Antibody side chains at a bacterial ankyrin repeat surface

The site on this target, a bacterial ankyrin repeat domain-containing protein, mixes acidic, basic, neutral polar and hydrophobic side chains across helices and loops. An antibody that covers it displaces water, and has to make up for the interactions that the water provided.

Target sequence: MGKKKKNLPKNFDELINVGDISALKEVFTRCELDARGGSSKSTALCFYQVPNELVRWLVEQGADINARDNYRKTPLHKHAMSWCGNTELLLDLVQM

Starting antibody Fv: VH: QVQLQESGAELVRPGASVKLSCKASGYTSTDNAINWVKQRPGQGLEWIGNINLLNGVTNYNQKFKDKATLTVDKSSNTAYIQLSSPTSEDSAVYYCTRSHDLVYYWGQGTTLTVSA VL: DIQLTQSPALMSASPGEKVTMTCSASSSDIPIYWYQQKPRSSPKPWIYLTSNLVSGVPARFSGSGSGTSYSLTISSMEAEDAATYYCQQIYSYPYTFGGGTKLELK

Predicted starting complex, target first:
């Protein structure tokens, strides 16, 4: 069993934007749940268009919902700052 | 259960633009991507690209980027592939696919024949 | 692009024989999907993530592999298993398929 990668693939935002959930889940068979990408070194939960189904699945798999990017922002903080995204879902999951 | 209903067989002349459809129904999956796959008679399968059914975002196989244009009509939950300037090499069965829970389900396919 | 090479291109087997076909990938440790296609029909999902059988696939089928080498195995050939089998990757764009293995009943 190979060691999982710490970096998200370069096409991760393309997968997010087209909504290919099965391809997104496949990423995490080869990347760590907290793998990071983009200039902010963000986990998948910080991506603007991340589908709610992927968020729930990652948390169920043990992803750290409070992991901070390079600017020390959590997923909830980043989504709330943008006035969109998954703020309500993330708030519910954090309170569990 | 995921269901994909593709349009019927087409016979076109070379150069006549053609547009094939794929209607998604029967399931409320959050997988929004529709993939398009080409199969020439007696040959293998080639991925053309995919498109988001809700917002129209696309990804193309570079091989097909000047041949195929993917669009959607979200009110009818239908994806389309338009083939420009068809030649005999475009004669094939065209499939759409959609995933649910890591499994990709296929439409019945549309046979396109480009006459000489 | 990730290339998938299937071998053999054509094989035959008698009822009861063990069948093994391979899919070699140009990239290491990628999950492989398998499809079964019969004439005049669309491909059917058969195996996902290298080794998981799709619901309804007979238990005589199995998938395995790691590194660059993957296989689909039928423990005991049955007449209904005659078909063309394709492997696929969804690891990176463009998604790609193997060239297929046609399995015929001997």
């Amino acid at each position: 069993m190979g060691k999982k990668k710490k970096n998200l693939p370069k096409n991760f935002d393309e997968l997010i934007n087209v909504g290919d959930i099965s391809a997104l889940k496949e990423v995490f068979t080869r990347c760590e749940l907290d793998a990071r990408g983009g200039s902010s070194k963000s986990t998948a939960l910080c991506f603007y268009q991340v589908p709610n189904e992927l968020v729930r699945w990652l948390v169920e798999q043990g992803a750290d919902i409070n992991a901070r990017d390079n600017y020390r922002k959590t997923p909830l903080h980043k989504h709330a700052m943008s006035w969109c995204g998954n703020t309500e879902l993330l708030l519910d999951l954090v309170q569990m | 259960q995921v269901q994909l209903q593709e349009s019927g067989a087409e016979l076109v002349r070379p150069g006549a633009s053609v547009k094939l459809s794929c209607k998604a129904s029967g399931y409320t999956s959050t997988d929004n991507a529709i993939n398009w796959v080409k199969q020439r008679p007696g040959q293998g399968l080639e991925w053309i690209g995919n498109i988001n059914l809700l917002n129209g975002v696309t990804n193309y196989n570079q091989k097909f980027k000047d041949k195929a244009t993917l669009t959607v009509d979200k009110s009818s939950n239908t994806a389309y592939i338009q083939l420009s300037s068809p030649t005999s090499e475009d004669s094939a069965v065209y499939y759409c696919t959609r995933s649910h829970d890591l499994v990709y389900y296929w439409g019945q396919g549309t046979t396109l024949t480009v006459s000489a | 692009d990730i290339q998938l090479t299937q071998s053999p291109a054509l094989m035959s087997a008698s009822p009861g024989e063990k069948v093994t076909m391979t899919c070699s990938a140009s990239s290491s440790d990628i999950p492989i999907y398998w499809y079964q296609q019969k004439p005049r029909s669309s491909p059917k999902p058969w195996i996902y993530l290298t080794s998981n059988l799709v619901s309804g696939v007979p238990a005589r089928f199995s998938g395995s592999g790691s590194g660059t080498s993957y296989s689909l195995t039928i423990s005991s050939m049955e007449a209904e298993d005659a078909a063309t089998y394709y492997c696929q990757q969804i690891y990176s764009y463009p998604y790609t398929f193997g060239g297929g293995t046609k399995l015929e009943l001997k």

Every structure and outcome here is a computer model's view of the interface, and none is a laboratory measurement. Antibody residues carry H: for the heavy chain or L: for the light chain, numbered sequentially along each, and residues without a prefix belong to the target. Each round is compared with the parent sequence, the best design so far. The starting antibody has no reliable modelled position on the target, so its contacts are unknown.

1. Is predicted binding tighter, looser or the same after changing H:asparagine 50 to aspartate, in CDR-H2? Looser. The change adds a negative charge with little difference in size, but neither version is placed reliably enough to show why that matters. The parent sequence stays.

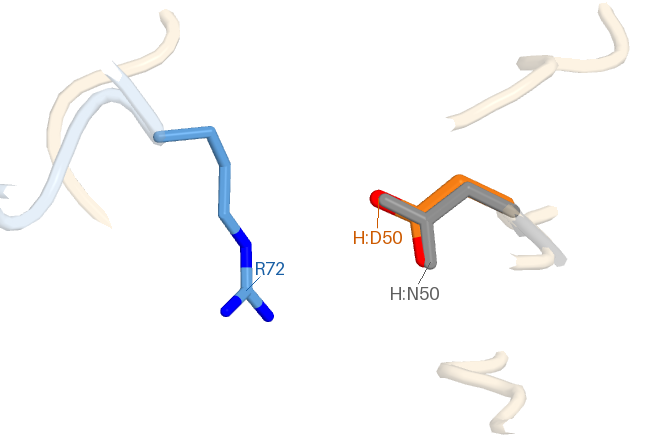
H:asparagine 50 to aspartate with target Arg72, the old binder overlaid on the new pose, showing the old side chain in gray, the new in orange and the target in blue. Each close-up shows one of several predicted models, with close polar atoms joined by dashes; only those that persist from model to model count as bonds in the text.

2. Does changing L:tyrosine 91 to arginine, in CDR-L3, compromise recognition of the target? No, predicted recognition is about the same. The antibody's position remains uncertain with a positive charge in place of the ring, and the change is not kept.

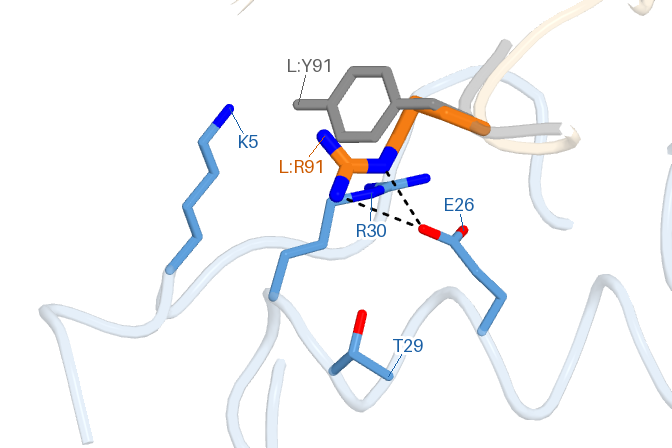
L:tyrosine 91 to arginine, with target Lys5, Glu26, Thr29 and Arg30.

3. What verdict would you give H:alanine 33 to threonine, in CDR-H1? Unfavourable; predicted binding goes down. A larger, branched side chain may be harder to accommodate, though there are no dependable contacts to confirm this. H:Ala33 stays.

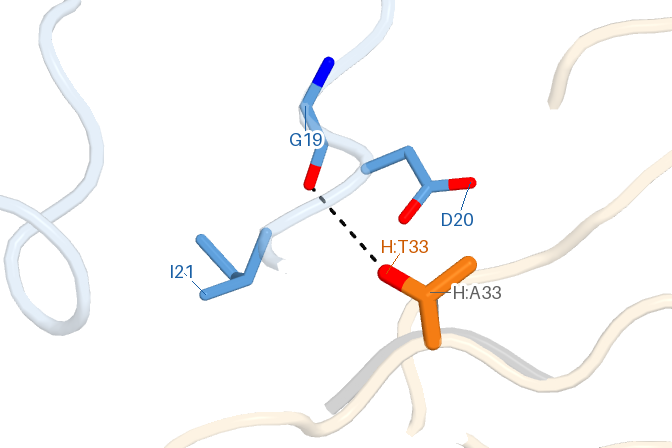
H:alanine 33 to threonine, with target Gly19, Asp20 and Ile21.

4. Three changes come together: H:valine 57 to leucine in CDR-H2, H:serine 99 to valine in CDR-H3, and L:tyrosine 91 to aspartate. Is binding tighter, looser or the same? Looser, by prediction, and all three are dropped. With the complex still poorly defined, the loss cannot be assigned to any one of them.

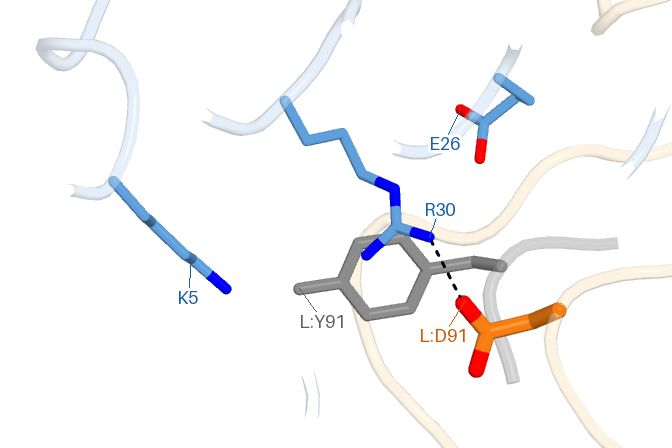
L:tyrosine 91 to aspartate, with target Lys5, Glu26 and Arg30.

5. Does recognition suffer on changing H:alanine 33 to histidine? Yes, it is predicted to suffer, and alanine stays. No trustworthy structure explains this, but both threonine and histidine fare worse than alanine, which suggests that space is limited.

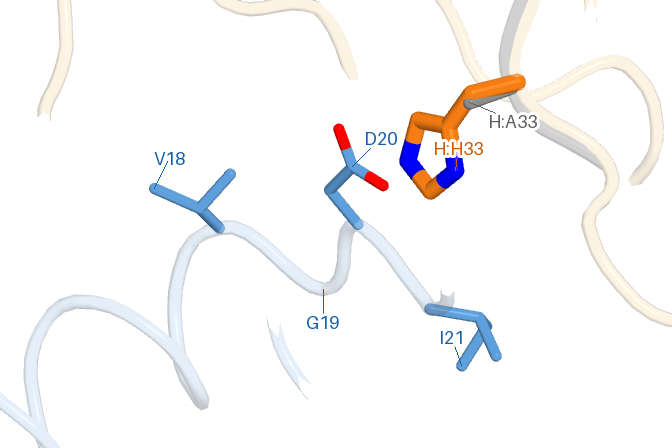
H:alanine 33 to histidine, with target Val18, Gly19, Asp20 and Ile21.

6. How would you judge H:tyrosine 104 to glutamine, in CDR-H3? Unfavourable; computed binding falls. Glutamine can still form hydrogen bonds but lacks the ring's broad packing surface, a possible reason that the uncertain placement leaves untested. The tyrosine remains.

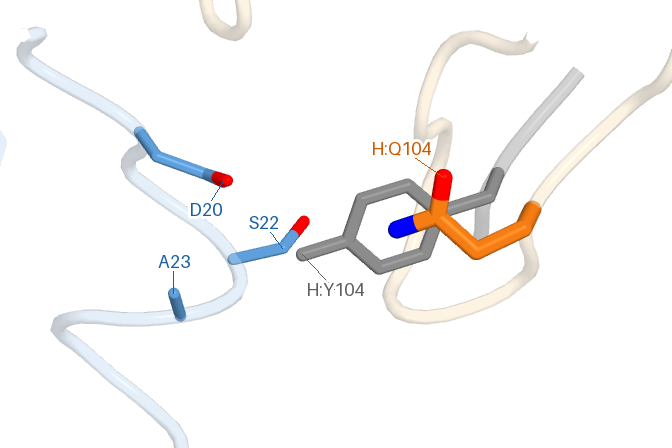
H:tyrosine 104 to glutamine, with target Asp20, Ser22 and Ala23.

7. Would you expect tighter, looser or unchanged binding from H:aspartate 101 to tyrosine, in CDR-H3? The prediction is looser. A small acid gives way to a large neutral ring, and without a settled structure the effects of charge and size cannot be separated. The starting design is still the parent sequence.

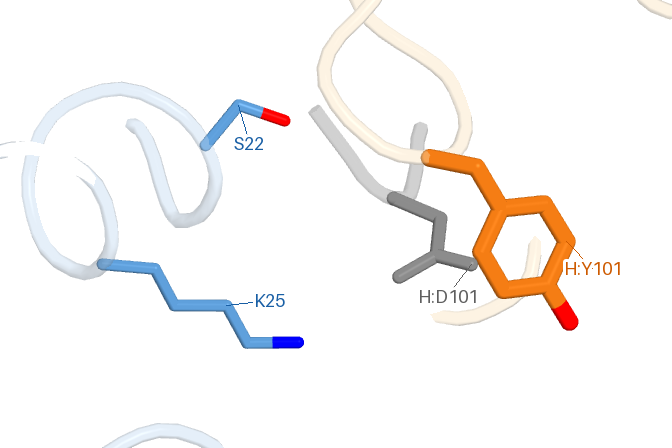
H:aspartate 101 to tyrosine, with target Ser22 and Lys25.

8. Does changing H:asparagine 52 to histidine, in CDR-H2, compromise recognition? No, predicted recognition improves, and this becomes the parent sequence. The antibody now takes a credible position, with H:His52 resting against Val18 and hydrogen bonding to Glu53. The imidazole ring may help by offering a flat face and a polar nitrogen in one side chain.

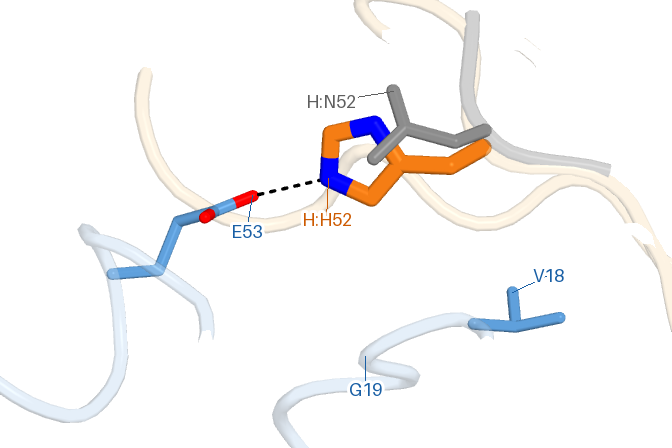
H:asparagine 52 to histidine, with target Val18, Gly19 and Glu53.

9. What is your verdict on H:asparagine 50 to arginine, where the asparagine lies against Val18? Strongly unfavourable; predicted binding drops sharply, and the change is discarded. The antibody no longer has a clear position. Taken with the aspartate in round 1, this suggests that a charge of either sign is unwelcome beside the hydrophobic valine, and arginine's length may add crowding.

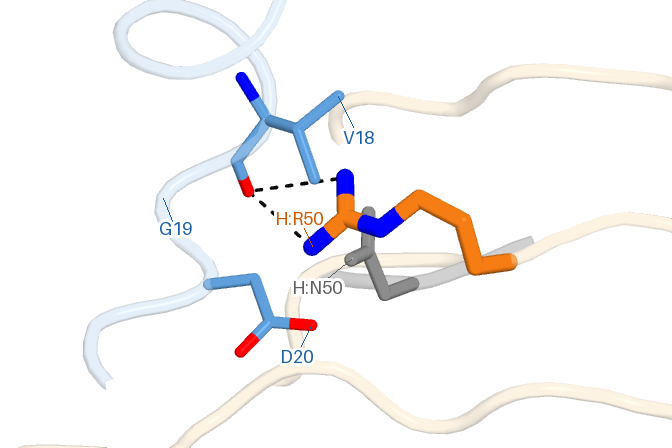
H:asparagine 50 to arginine, with target Val18, Gly19 and Asp20.

10. This round changes H:aspartate 31 to serine in CDR-H1, H:histidine 52 to leucine, and H:tyrosine 104 to tryptophan. In the parent sequence, H:Asp31 touches Ile21, H:His52 meets Val18 and Glu53, and H:Tyr104 lies over Asp20 and Ser22, hydrogen bonding to the former. Tighter, looser or the same? Far looser in the model, so none is carried forward. The variant cannot be placed with confidence. Leucine has no polar group for Glu53 and tryptophan has no hydroxyl for Asp20, but the combination hides which change is responsible.

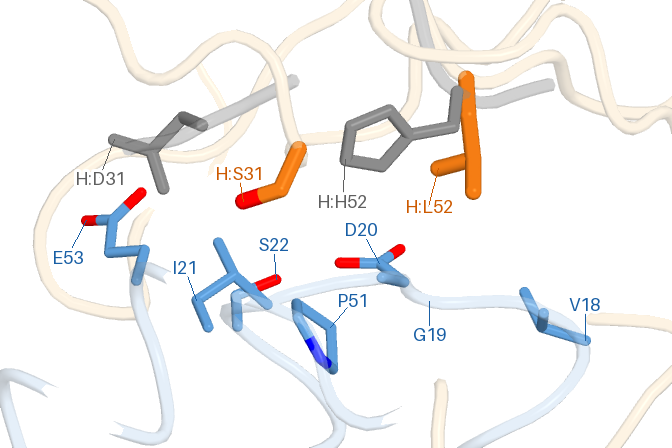
H:histidine 52 to leucine and H:aspartate 31 to serine, with target residues including Val18, Ile21 and Glu53.

11. Is recognition compromised by L:tyrosine 33 to lysine, in CDR-L1, where the tyrosine makes no consistent contact with the target? No, predicted recognition improves greatly, and the lysine joins the parent sequence. L:Lys33 forms a salt bridge with Glu26. Packing also appears between H:Leu102 and Lys25, L:Leu49 and Thr29, and L:Ile90 and Glu26. The charge pair probably helps seat this target helix against several loops at once.

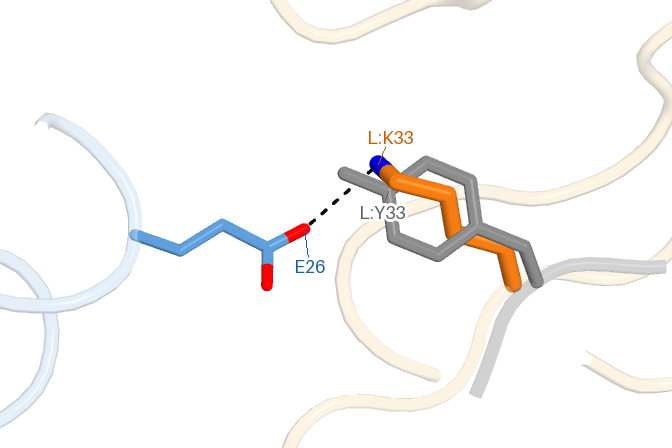
L:tyrosine 33 to lysine, with target Glu26.

12. How would you rate H:serine 99 to leucine, given that the serine hydrogen bonds to Ser22? Very unfavourable; predicted binding falls steeply, and the serine stays. The modelled complex loses its definition. Leucine removes a hydroxyl and adds bulk where there may be little room, a reading that also fits the valine among the changes of round 4.

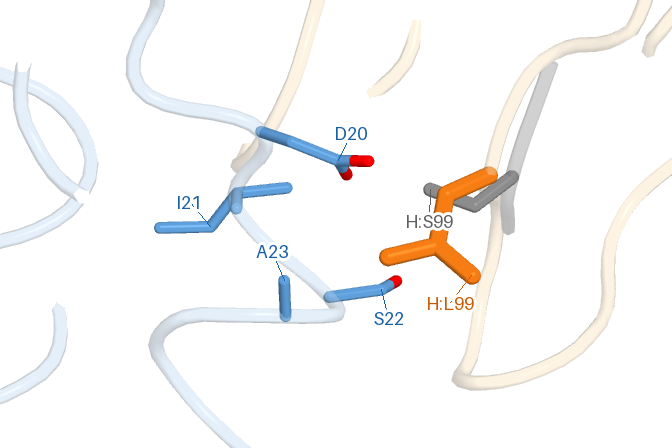
H:serine 99 to leucine, overlaid on the earlier design's pose, with target Asp20, Ile21, Ser22 and Ala23.

13. Does binding tighten, loosen or hold with L:proline 31 to tyrosine, in CDR-L1, where the proline rests on Glu26? It is predicted to loosen, so the proline remains. The tyrosine lies against Thr29 and Arg30 instead. Its large ring may fit poorly beside Glu26, and the new contacts apparently do not compensate.

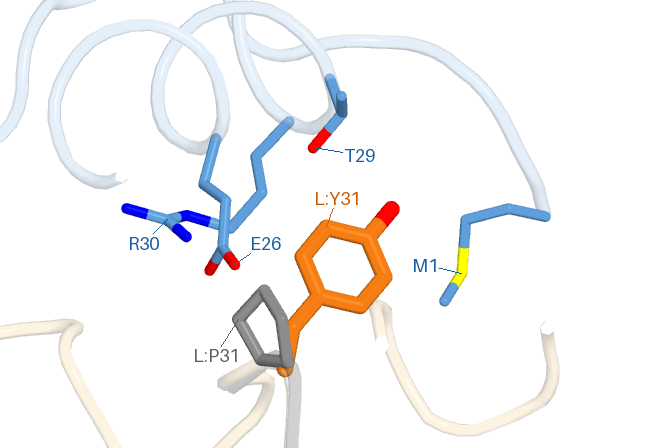
L:proline 31 to tyrosine, with target Met1, Glu26, Thr29 and Arg30.

14. L:Tyr91 leans on Arg30 and hydrogen bonds through its own backbone to Asn11. Does changing L:tyrosine 91 to alanine compromise recognition? No, predicted recognition is essentially unaffected, and the parent sequence stands. The alanine only grazes Arg30. Elsewhere, H:Ser99 gains packing and a hydrogen bond with Asp20, H:Asn59 loses its bond to Asn17, and H:Asp31 leaves Ile21 and comes near the like charge of Glu53. These shifts may cancel, though the similar result with arginine suggests that the ring contributes little.

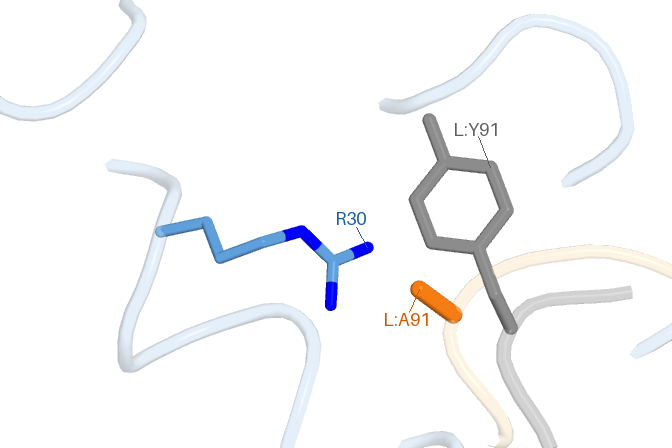
L:tyrosine 91 to alanine, with target Arg30.

15. What verdict fits L:leucine 49 to arginine, in CDR-L2, where the leucine sits against Glu26 and Thr29? Strongly unfavourable; computed binding goes far down, and the leucine is kept. An arginine near Glu26 could in principle form a salt bridge, but no reliable arrangement emerges. It may spoil the packing or crowd L:Lys33, which already pairs with that acid.

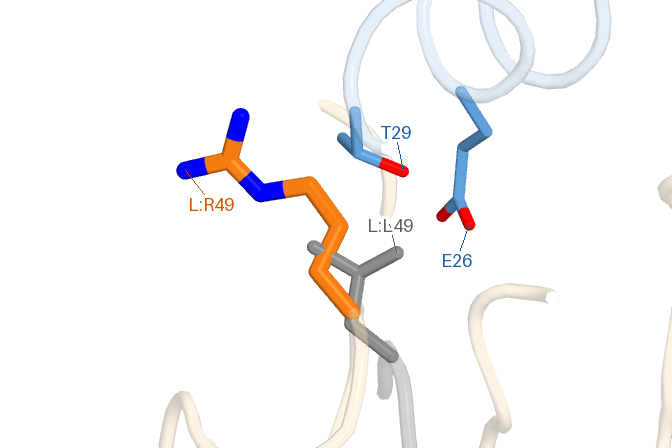
L:leucine 49 to arginine, with target Glu26 and Thr29.

16. This round changes H:aspartate 31 to serine, H:asparagine 50 to threonine, and H:histidine 52 to asparagine. Beforehand, H:Asp31 touches Ile21, H:Asn50 and H:His52 touch Val18, and the histidine also bonds to Glu53. Is binding tighter, looser or the same? Tighter, by prediction, and all three enter the parent sequence. Each position keeps its packing partner, while H:Ser31 hydrogen bonds to the backbone of Gly19 and Ile21, and H:Asn52 to that of Asn17 and Val18. H:Asn55 also gains a bond to the Asn17 backbone, H:Asn59 switches from Asn17 to Glu14, and H:Ser99 trades a bond to Ser22 for one to Asp20. This network plausibly outweighs the lost bond to Glu53, although no single change can take the credit. H:Asn52 is the starting residue restored, so its value seems to depend on the residues around it.

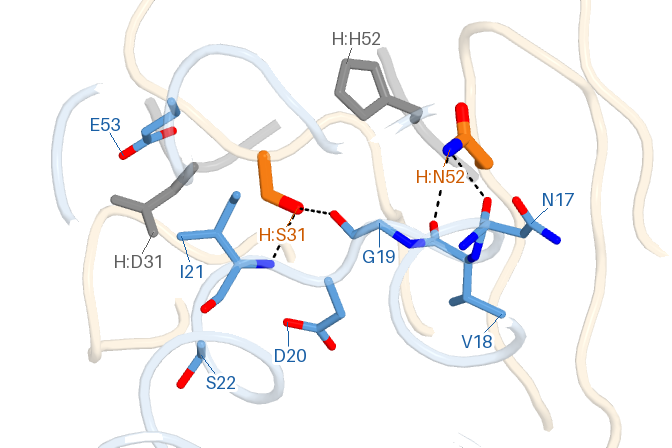
H:aspartate 31 to serine and H:histidine 52 to asparagine, with target Asn17 through Ser22 and Glu53.

17. L:Lys33 pairs with Glu26 and hydrogen bonds to Ser22. Does changing L:lysine 33 to phenylalanine compromise recognition? Yes, predicted recognition is severely compromised, and the lysine stays. Phenylalanine finds no lasting contact, and L:Leu49 loses its packing on Glu26. New contacts to Ser22 from H:Ser99 and H:Leu102 do not make up the difference. Both aromatic residues tried here fare far worse than lysine, which points to the importance of its charged tip.

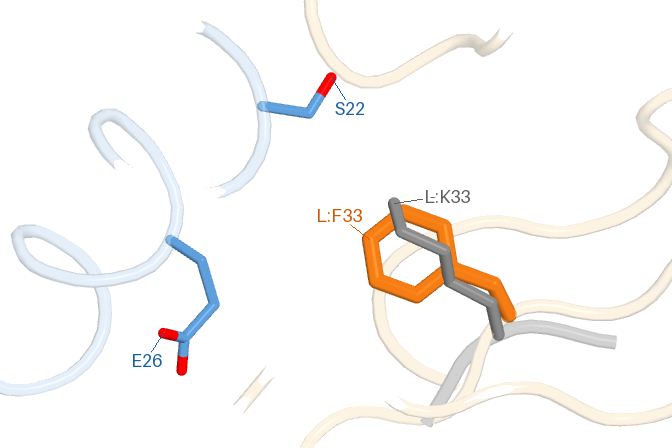
L:lysine 33 to phenylalanine, with target Ser22 and Glu26.

18. What verdict would you give L:proline 31 to alanine, with the proline again resting on Glu26? Neutral; predicted binding is roughly flat, and the change is not adopted. Alanine scarcely reaches Glu26, so that contact seems to matter little. The loss with tyrosine in round 13 is therefore more likely due to bulk than to the missing proline.

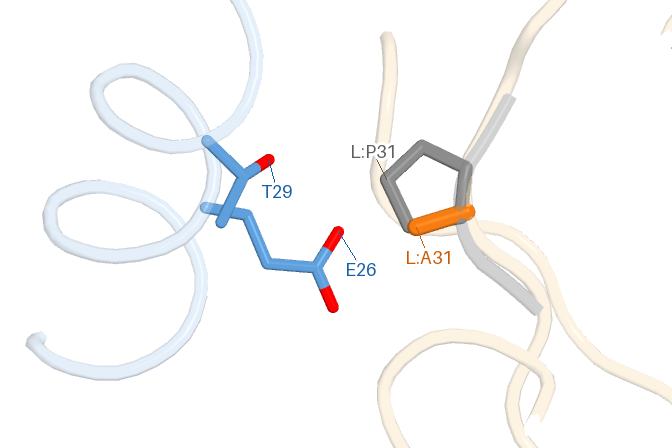
L:proline 31 to alanine, with target Glu26 and Thr29.

The best design overall is the one from round 16: VH: QVQLQESGAELVRPGASVKLSCKASGYTSTSNAINWVKQRPGQGLEWIGTINLLNGVTNYNQKFKDKATLTVDKSSNTAYIQLSSPTSEDSAVYYCTRSHDLVYYWGQGTTLTVSA VL: DIQLTQSPALMSASPGEKVTMTCSASSSDIPIKWYQQKPRSSPKPWIYLTSNLVSGVPARFSGSGSGTSYSLTISSMEAEDAATYYCQQIYSYPYTFGGGTKLELK

It differs from the start by H:aspartate 31 to serine, H:asparagine 50 to threonine, and L:tyrosine 33 to lysine. Its predicted binding is far better than that of the starting antibody, and its interface is modelled with moderate confidence.

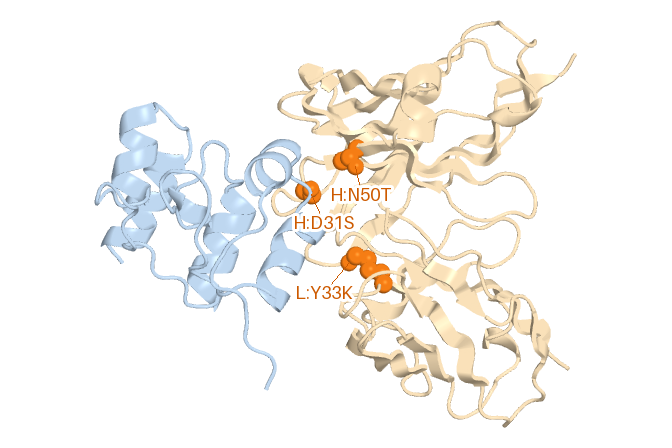
The whole final complex, with the target in pale blue, the antibody in pale orange and the side chains that differ from the start as orange spheres.

For this target, the predictions most clearly favour a lysine at L:33 to pair with Glu26, flanked by hydrophobic packing from L:Leu49, L:Ile90 and H:Leu102. On the same helix, Lys25 forms a salt bridge with H:Asp101, which may explain why an acid is preferred to tyrosine there.

From Asn17 to Ser22, they favour compact, neutral side chains, most of them able to hydrogen bond. H:Ser31, H:Asn52 and H:Asn55 meet the target backbone, while H:Thr50 and H:Val57 cover Val18. Asp20 takes hydrogen bonds from H:Asn35 and H:Ser99 and from two tyrosines, H:Tyr104 and L:Tyr95, with the small H:Ala33 packed beside it. Several of these roles rest on modelled contacts alone, without a change that isolates them.

The predictions disfavour added bulk at H:33, H:99 and L:31, either charge at H:50, arginine at L:49, an aromatic ring at L:33, and glutamine in place of H:Tyr104. They leave more freedom at L:91, where arginine and alanine are tolerated, and at L:31 if the side chain stays small.